# Fitting a minibinder to a Hyphomicrobiales lipoprotein

The site on this Hyphomicrobiales lipoprotein mixes aromatic and aliphatic side chains with charges of both signs, spread over helices, strands and loops. The chemical problem is to cover nonpolar surface without stripping water from polar groups that then find no partner.

Target sequence: MKQIALCTALLLQGTAAYAAGADAPSAFAQPSEHYLLQFAKPGEKVFVYERYDAKGALFKRDAAALSSPVRVLSATERVINGVAYRLRGLAACPKPKITYKAQEWDCTKAAQDYEEGIYNDRASVVLCKTLVLQSREGEPDAVSCFSLVGAGNTNDPYNVAYDDDEMVFFDMAAIGRNKDGKSLRPDLEHSADLGGQFQE

Starting minibinder, 86 residues: EEEEEELSSEEEFKKLIERVLERFDDFAKSFGSSSSSSSSSLDSDDSDDFIAFMLLIRSLYRRFTSSSFFSSHNSAFDDDDDDEED

Predicted structure:
């Protein structure tokens, strides 16, 4: 009977741990809905671009209205406000088709339709992040991108779409390997494996 | 034993996805009709169904991944080998 009180204290500790880092800028963590909401403007779509230095500290943040529809060129390439970006460490469409329960979809077309639907029809904020050390002159920046979707009401609550994670989950992109065979996105390997189990 | 609990939670997500795949037409039509009222695309019906299906799958996946499931695996996420070109 008295050991029940100890279980209550453990639950409170777990709750505190969950809240600790959700609303701060981070080079590596997915932003929360609350973090993305700070950039939202009524009746307007916003693009936020965060650049982090080698120590993972936010170096620069730019926010602008999305001036034209986002164009998705492939599972890994998009054009936002006239600037090309590439999802970091991923290769588009390892197979020409993706399959779900015996239904086949053209991989490139599926990725374009899905992501353009997210960016252009569902998102109120699109946020991309890059590390300065990963950007090279004359090449698209290597980024990870997140979209605040939903209308923020009971029937359509706010939600975060993680582009990189969804592309590997739906088998629209494959995770790259470095020269030693090490994963370029170890953070995405579980999602890729889980998603692959539904392709049969 | 803890591995079995994680697999159990993952198994519940897989069962939900399988259920959605079995009812793909019903879910896609439900989502598509609410989101495509002002569509200007010529082939929007197939595209709207696919987008609605993927949005549903994503919402289920986000519910599954919103736990602390990935917090212990997000450390040392680093691709320095390709960036050491200076």
């Amino acid at each position: 009977m008295k050991q029940i009180a100890l279980c209550t204290a453990l639950l409170l500790q777990g709750t505190a741990a969950y809240a600790a880092g959700a609303d701060a800028p981070s080079a590596f963590a997915q932003p929360s809905e609350h973090y993305l909401l700070q950039f939202a403007k009524p009746g307007e779509k916003v693009f936020v671009y965060e650049r982090y230095d080698a120590k993972g500290a936010l170096f620069k943040r730019d926010a602008a209205a999305l001036s034209s529809p986002v164009r998705v060129l492939s599972a890994t390439e998009r054009v936002i406000n006239g600037v090309a970006y590439r999802l970091r460490g991923l290769a588009a469409c390892p197979k020409p088709k993706i399959t779900y329960k015996a239904q086949e979809w053209d991989c490139t077309k599926a990725a374009q339709d899905y992501e353009e639907g997210i960016y252009n029809d569902r998102a109120s904020v699109v946020l991309c992040k890059t590390l300065v050390l990963q950007s090279r002159e004359g090449e698209p920046d290597a980024v990870s991108c997140f979209s605040l979707v939903g209308a923020g009401n009971t029937n359509d609550p706010y939600n975060v779409a993680y582009d990189d994670d969804e592309m590997v989950f739906f088998d629209m992109a494959a995770i790259g390997r470095n020269k030693d065979g090490k994963s370029l996105r170890p953070d995405l390997e579980h999602s890729a494996d889980l998603g692959g189990q539904f392709q049969e | 034993e803890e591995e079995e609990e994680e697999l159990s939670s993952e198994e519940e997500f897989k069962k939900l996805i399988e259920r959605v795949l079995e009812r793909f037409d019903d879910f896609a039509k439900s989502f598509g009709s609410s989101s495509s009222s002002s569509s200007s695309s010529l082939d929007s019906d197939d595209s709207d169904d696919f987008i609605a299906f993927m949005l549903l799958i994503r919402s289920l996946y986000r519910r599954f991944t919103s736990s602390s499931f990935f917090s212990s695996h997000n450390s040392a996420f680093d691709d320095d080998d390709d960036d050491e070109e200076d």

All structures and binding outcomes here are predictions, and no experiment supports them. Each candidate carries replacements chosen by a script and is compared with the parent, the best design so far. The starting design has no reliably modelled position on the target.

## The binder's helices and a connecting loop

Introduced into the parent, E10→M/D83→S produces a predicted loss in binding. The pair removes acidic side chains from binder helices 2 and 5. Neither design docks convincingly, so contacts cannot explain the loss.

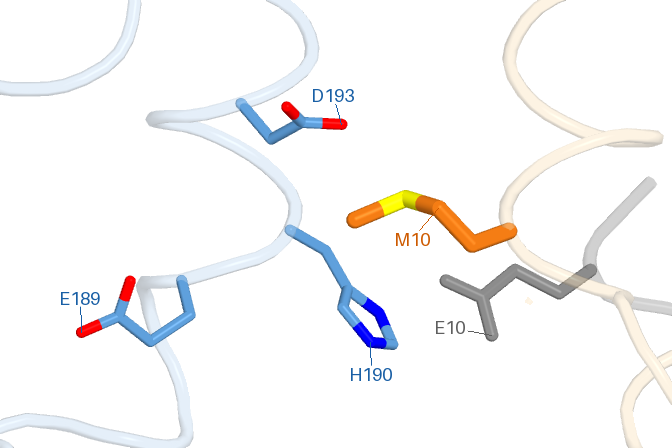
E10→M near target E189, H190 and D193, with the old binder laid onto the new pose; the old side chain is gray, the new one orange and target residues blue. Each close-up shows one of several predicted models, with close polar atoms joined by dashes; some don't hold up in repeat predictions, and the text doesn't count them.

Computationally, the binder carrying Y61→R binds comparably to the parent, which stays. An aromatic ring in helix 4 gives way to a flexible cation. With both placements uncertain, the tie says little about what this position prefers.

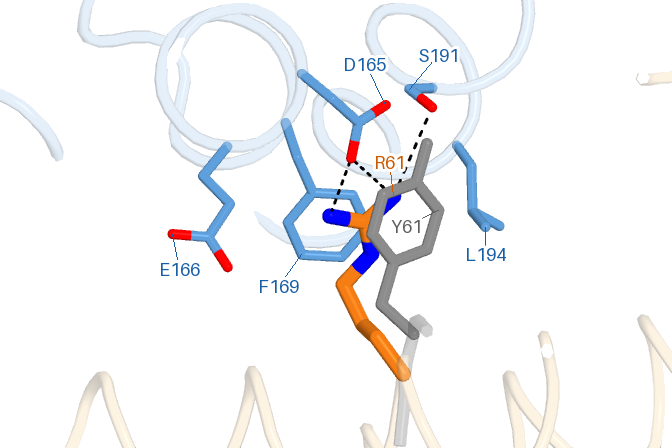
Y61→R with target D165, E166, F169, S191 and L194.

S47→G/R58→K makes predicted binding weaker. Glycine can loosen helix 4, and lysine keeps arginine's charge with fewer hydrogen-bond donors. Either could matter, but there is no dependable pose to consult.

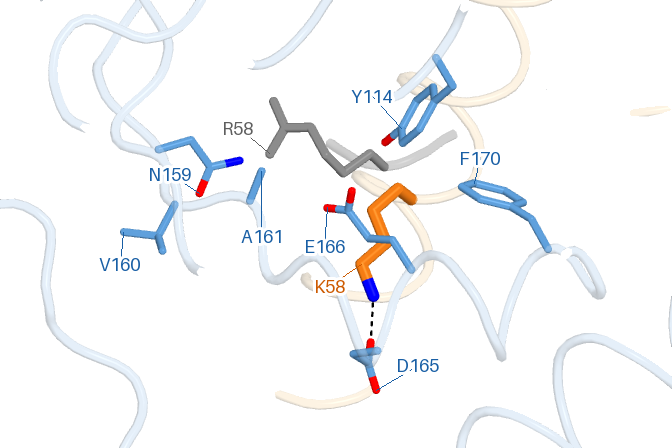
R58→K among target Y114, N159, A161, D165 and E166.

The modelled interface for E10→Q is likely worse than the parent's. Both candidates that remove this helix 2 charge have now lost ground, which suggests a preference for glutamate, though the uncertain docking identifies no partner for it.

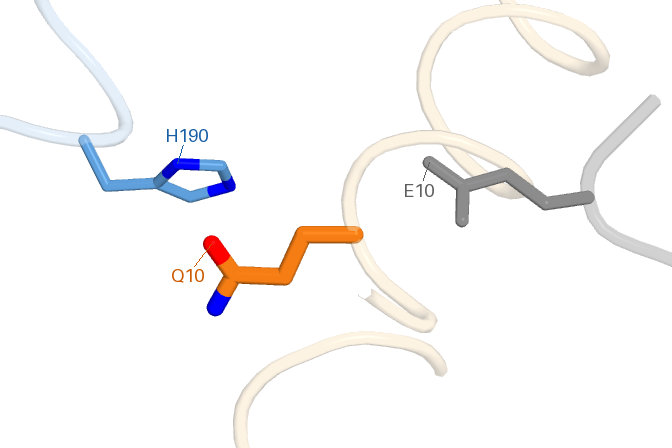
E10→Q near target H190, with the old binder laid onto the new pose.

For binding to the target, L21→W/D81→H is predicted to be detrimental. Helix 2 gains a bulky indole and helix 5 loses an acid. The complex remains unresolved, and the two effects cannot be separated.

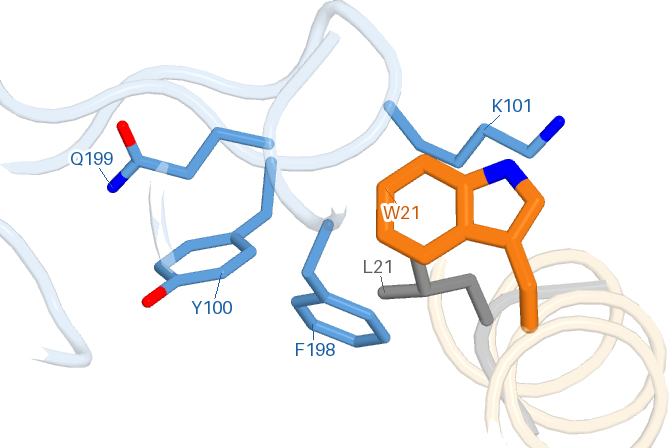
L21→W with target Y100, K101, F198 and Q199.

Placed in the parent, D43→E/I51→Q produces a loss in computed binding. A loop acid grows by one carbon, and a nonpolar side chain in helix 4 turns polar. Again no trustworthy contacts explain the result, and the starting design remains the parent.

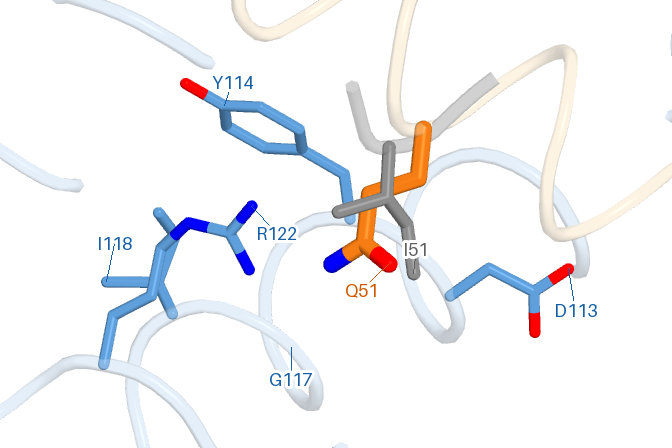
I51→Q with target D113, Y114, I118 and R122.

## Side chains along binder helices 2 and 4

Computationally, the binder carrying I17→V/F64→Y binds more favorably than the parent, and a credible pose appears. Binder V17, in helix 2, rests against target F198. Binder Y64, in helix 4, lies on target L194 and hydrogen-bonds to target H190, a bond that phenylalanine has no hydroxyl to make. The smaller aliphatic group, the added hydroxyl or both may be responsible. Both replacements are carried forward.

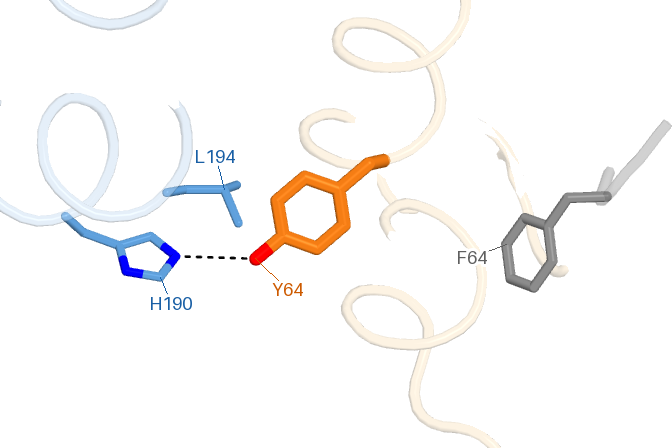
F64→Y with target H190 and L194, with the old binder laid onto the new pose.

I57→V/S59→D makes predicted binding far weaker, and the pose becomes uncertain. In the parent's helix 4, I57 sits against target F169 and F170, while S59 has no steady partner. Shortening I57 may leave those rings poorly covered, although aspartate, a poor helix former, could also contribute.

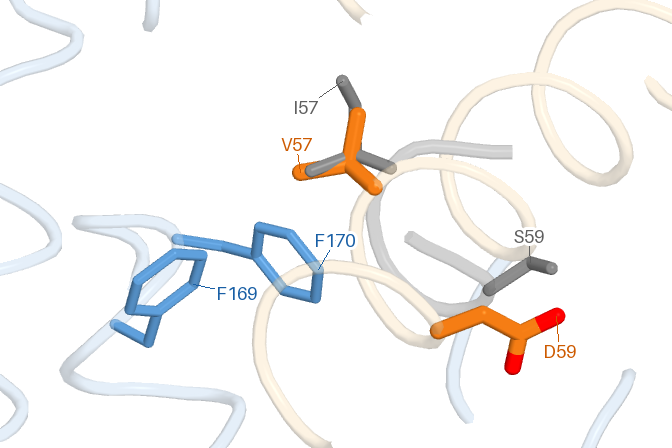
I57→V/S59→D with target F169 and F170.

The modelled interface for D46→K/L55→N is likely worse than the parent's. Both positions lie in helix 4, where the parent's L55 touches target Y114 and R122 and its D46 makes no consistent contact. The candidate cannot be placed reliably, so the cost could come from the charge reversal, the lost leucine or both.

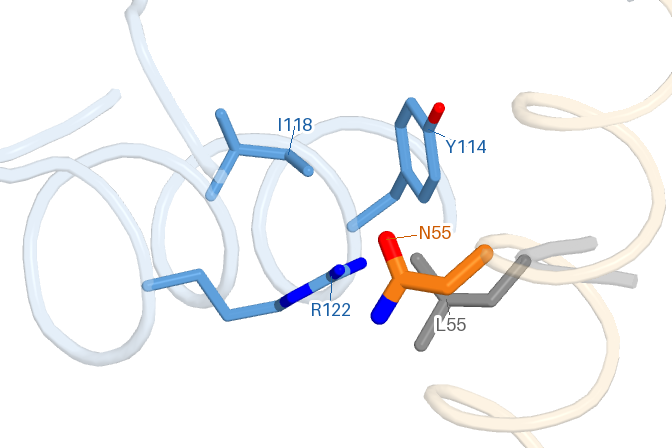
L55→N with target Y114, I118 and R122.

For predicted binding, R58→H/Y61→R is strongly detrimental. In the parent, binder R58 forms a salt bridge with target E166, touches A161, and hydrogen-bonds to N159 and the V160 backbone. Binder Y61 lies against target F169 and L194 while hydrogen-bonding to D165 and S191, a good use of a ring with a polar tip. The candidate has no settled pose. Y61→R alone was neutral earlier, but that parent had no defined interface to lose.

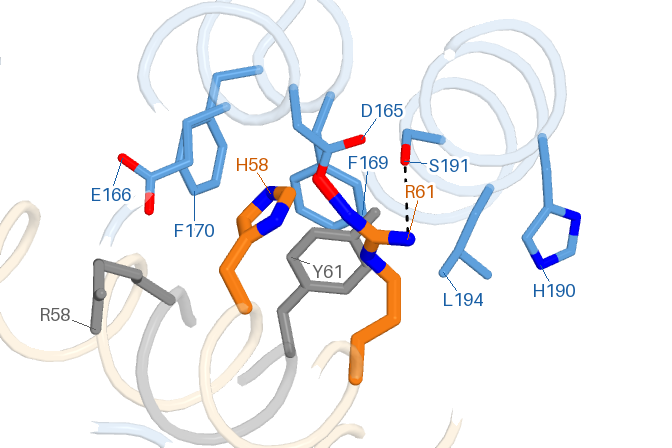
R58→H/Y61→R with target D165, E166, F169, S191 and L194.

Introduced into the parent, M54→L/L55→N produces a predicted gain in binding, and this candidate becomes the parent. In helix 4, L54 keeps methionine's contacts with target Y114 and F170 but no longer reaches M172. Binder N55 stays against target Y114 and hydrogen-bonds to R122, which leucine could only lean on.

Nearby contacts shift too. Binder R62 bonds to the target V160 backbone, and binder R63 and S66 meet target Y158 and P157, respectively. Binder R58 gives up target N159, A161 and the E166 salt bridge. Since L55→N also appeared in a losing pair, its value may depend on its companion, and neither replacement earns sole credit.

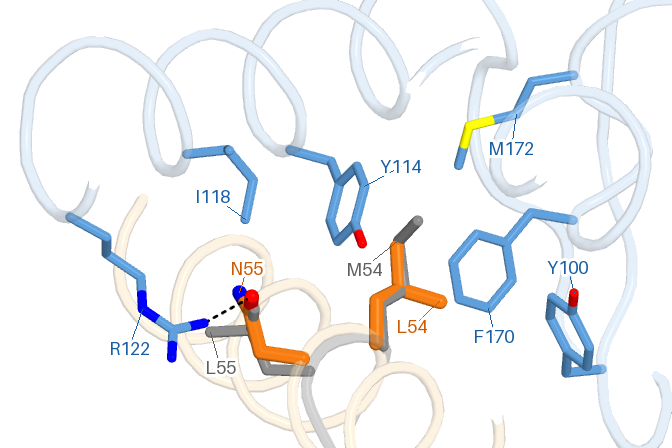
M54→L/L55→N with target Y114, R122, F170 and M172.

Computationally, the binder carrying R58→H binds far less favorably than the parent. Binder R58 lies along target Y114 and E166 and hydrogen-bonds to the Y158 backbone, despite the like charge of target R122 nearby. With histidine, the docking is no longer dependable. A shorter, mostly neutral side chain probably cannot reach the same partners, which may also explain part of the R58→H/Y61→R loss.

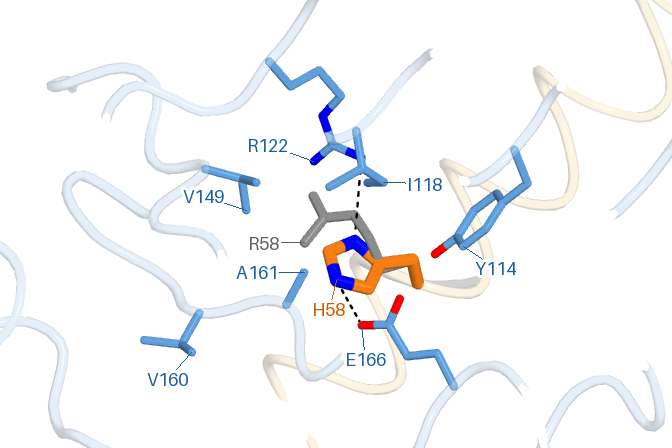
R58→H with target Y114, R122, V160, A161 and E166.

## Around target F198, Y100 and W105

V17→A makes predicted binding much weaker. Binder V17 touches target F198, whereas the alanine candidate has no clear placement. A lone methyl group is probably too short to meet the ring. Trimming isoleucine to valine was part of an earlier gain, but that trend does not extend to alanine.

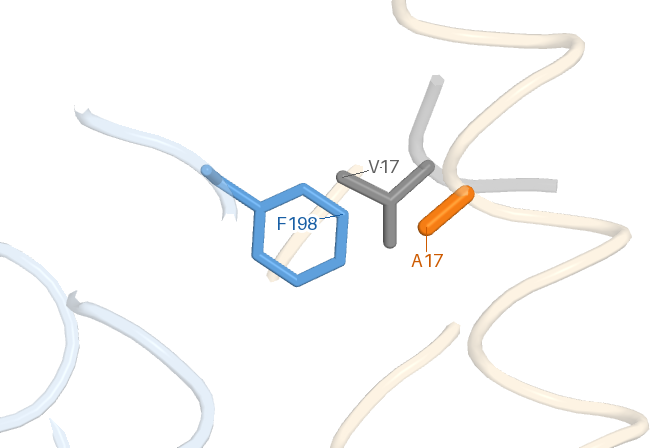
V17→A beside target F198.

The modelled interface for F50→Y is likely far worse than the parent's. Binder F50, in helix 4, nestles among target I98, Y100, W105 and A110. Adding just a hydroxyl leaves the pose in doubt. This largely nonpolar pocket may lack either room for the oxygen or a partner to repay its loss of water.

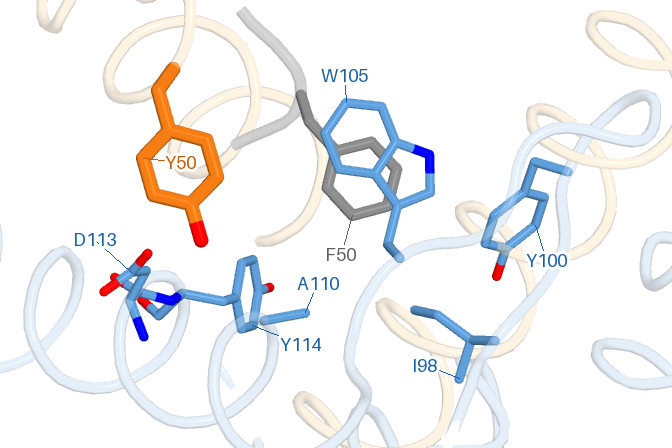
F50→Y among target I98, Y100, W105 and A110, with the variant laid onto the earlier design's pose.

For binding to the target, D46→V/F50→I is predicted to be strongly detrimental. In this parent, binder D46 touches target W105 beside the pocket that holds binder F50. The candidate yields no reliable complex. Branched isoleucine may fill that pocket less well than a flat ring, although the accompanying loss of aspartate prevents a clean assignment.

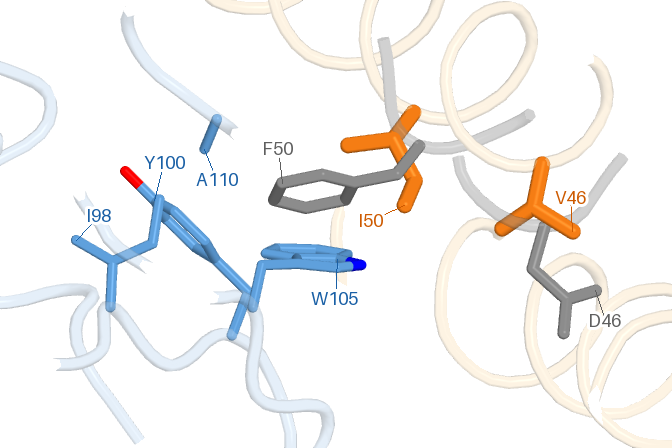
D46→V/F50→I with target I98, Y100, W105 and A110.

Placed in the parent, L21→K produces a large loss in computed binding. Binder L21, in helix 2, contacts target Y100, K101 and F198, and the lysine candidate has no convincing pose. The likely costs are partial burial of a charge between aromatic rings and repulsion from target K101.

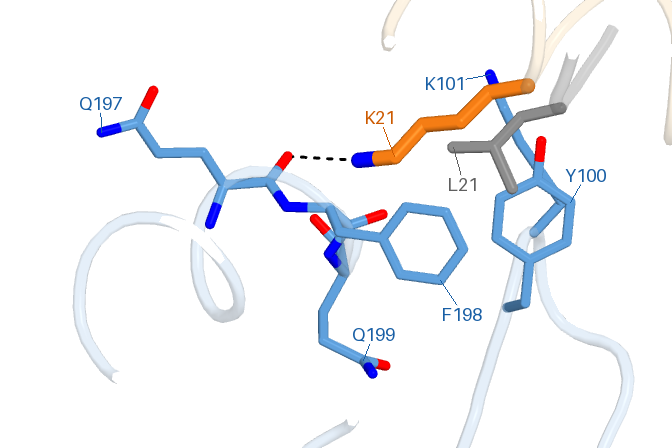
L21→K with target Y100, K101, Q197 and F198.

Computationally, the binder carrying L21→I binds far more favorably than the parent and takes its place. Binder I21 meets the same target residues, Y100, K101 and F198, so its list of partners does not explain the gain. Elsewhere, binder D25 gains a hydrogen bond to the target A102 backbone, and binder R58 recovers target N159 and A161. The contacts recently acquired by binder R62, R63 and S66 disappear. Moving the branch closer to the backbone may seat helix 2 differently, with effects across the interface.

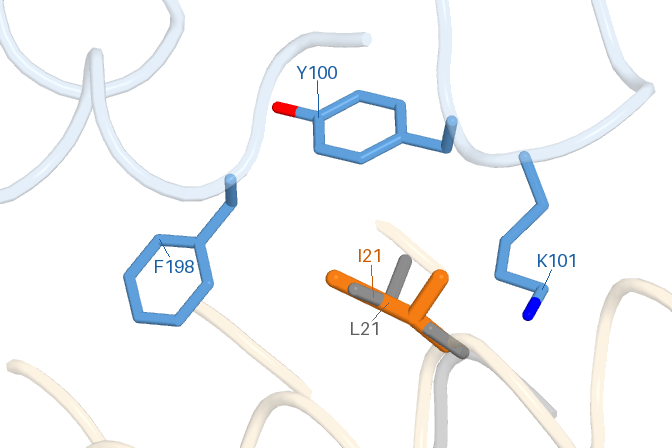
L21→I with target Y100, K101 and F198.

E18→V/L42→W leaves predicted binding about the same, and the pair is not carried forward. In helix 2, V18 touches target F198 just as E18 does, while binder loop position 42 has no lasting target contact with either side chain. Binder R62 regains its bond to the target V160 backbone, with no evident net benefit.

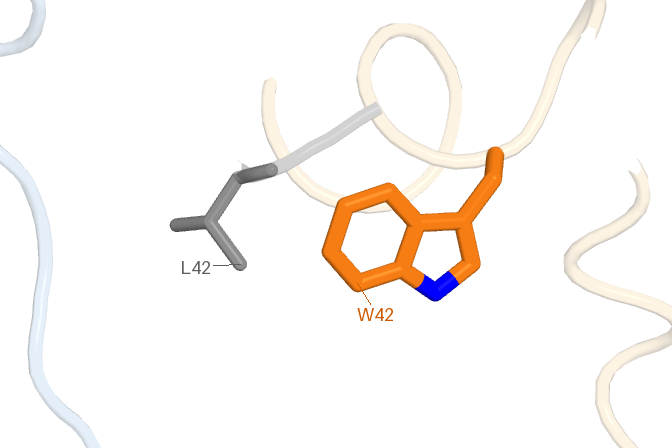
L42→W, with the old binder laid onto the new pose and no target residue close enough to draw.

## The assembled interface

The best design carries I17→V/L21→I/M54→L/L55→N/F64→Y. It is predicted to bind far better than the start, with moderate confidence in the modelled interface.

Final sequence: EEEEEELSSEEEFKKLVERVIERFDDFAKSFGSSSSSSSSSLDSDDSDDFIAFLNLIRSLYRRYTSSSFFSSHNSAFDDDDDDEED

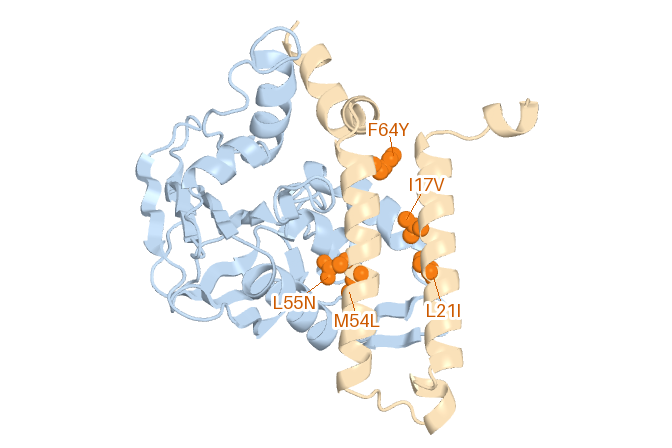
The whole final complex, with the target pale blue, the binder pale orange and side chains that differ from the start as orange spheres.

The predictions favor closely fitted nonpolar side chains on binder helices 2 and 4. On helix 2, F13, V17 and I21 gather around target F198. Valine is preferred to alanine at position 17, and isoleucine to leucine or lysine at 21. On helix 4, F50 sits against target I98, Y100 and W105, L54 covers target Y114 and F170, and I57 covers target F169 and F170. The preferences at 17, 21 and 50 rest on single replacements, while those at 54 and 57 come only from pairs.

Around this core, the models favor polar groups that reach a partner. Binder R58 bonds to target N159 and, in the final model, again forms a salt bridge with E166. Binder N55 bonds to target R122, binder Y61 to target D165 and S191, and binder D25 to target Q103 and the A102 backbone. Binder Y64 still lies on target L194, but its bond to H190 does not persist, so the value of its hydroxyl is uncertain. Binder E10 also touches target L194, and glutamate is favored over glutamine there, at least in the starting design.

The predictions argue against a hydroxyl on the ring at binder position 50, a positive charge at 21, a very small side chain at 17 and histidine in place of arginine at 58. At these positions, even a conservative replacement deserves its own test, since one added oxygen or one shifted methyl group can greatly change the expected binding.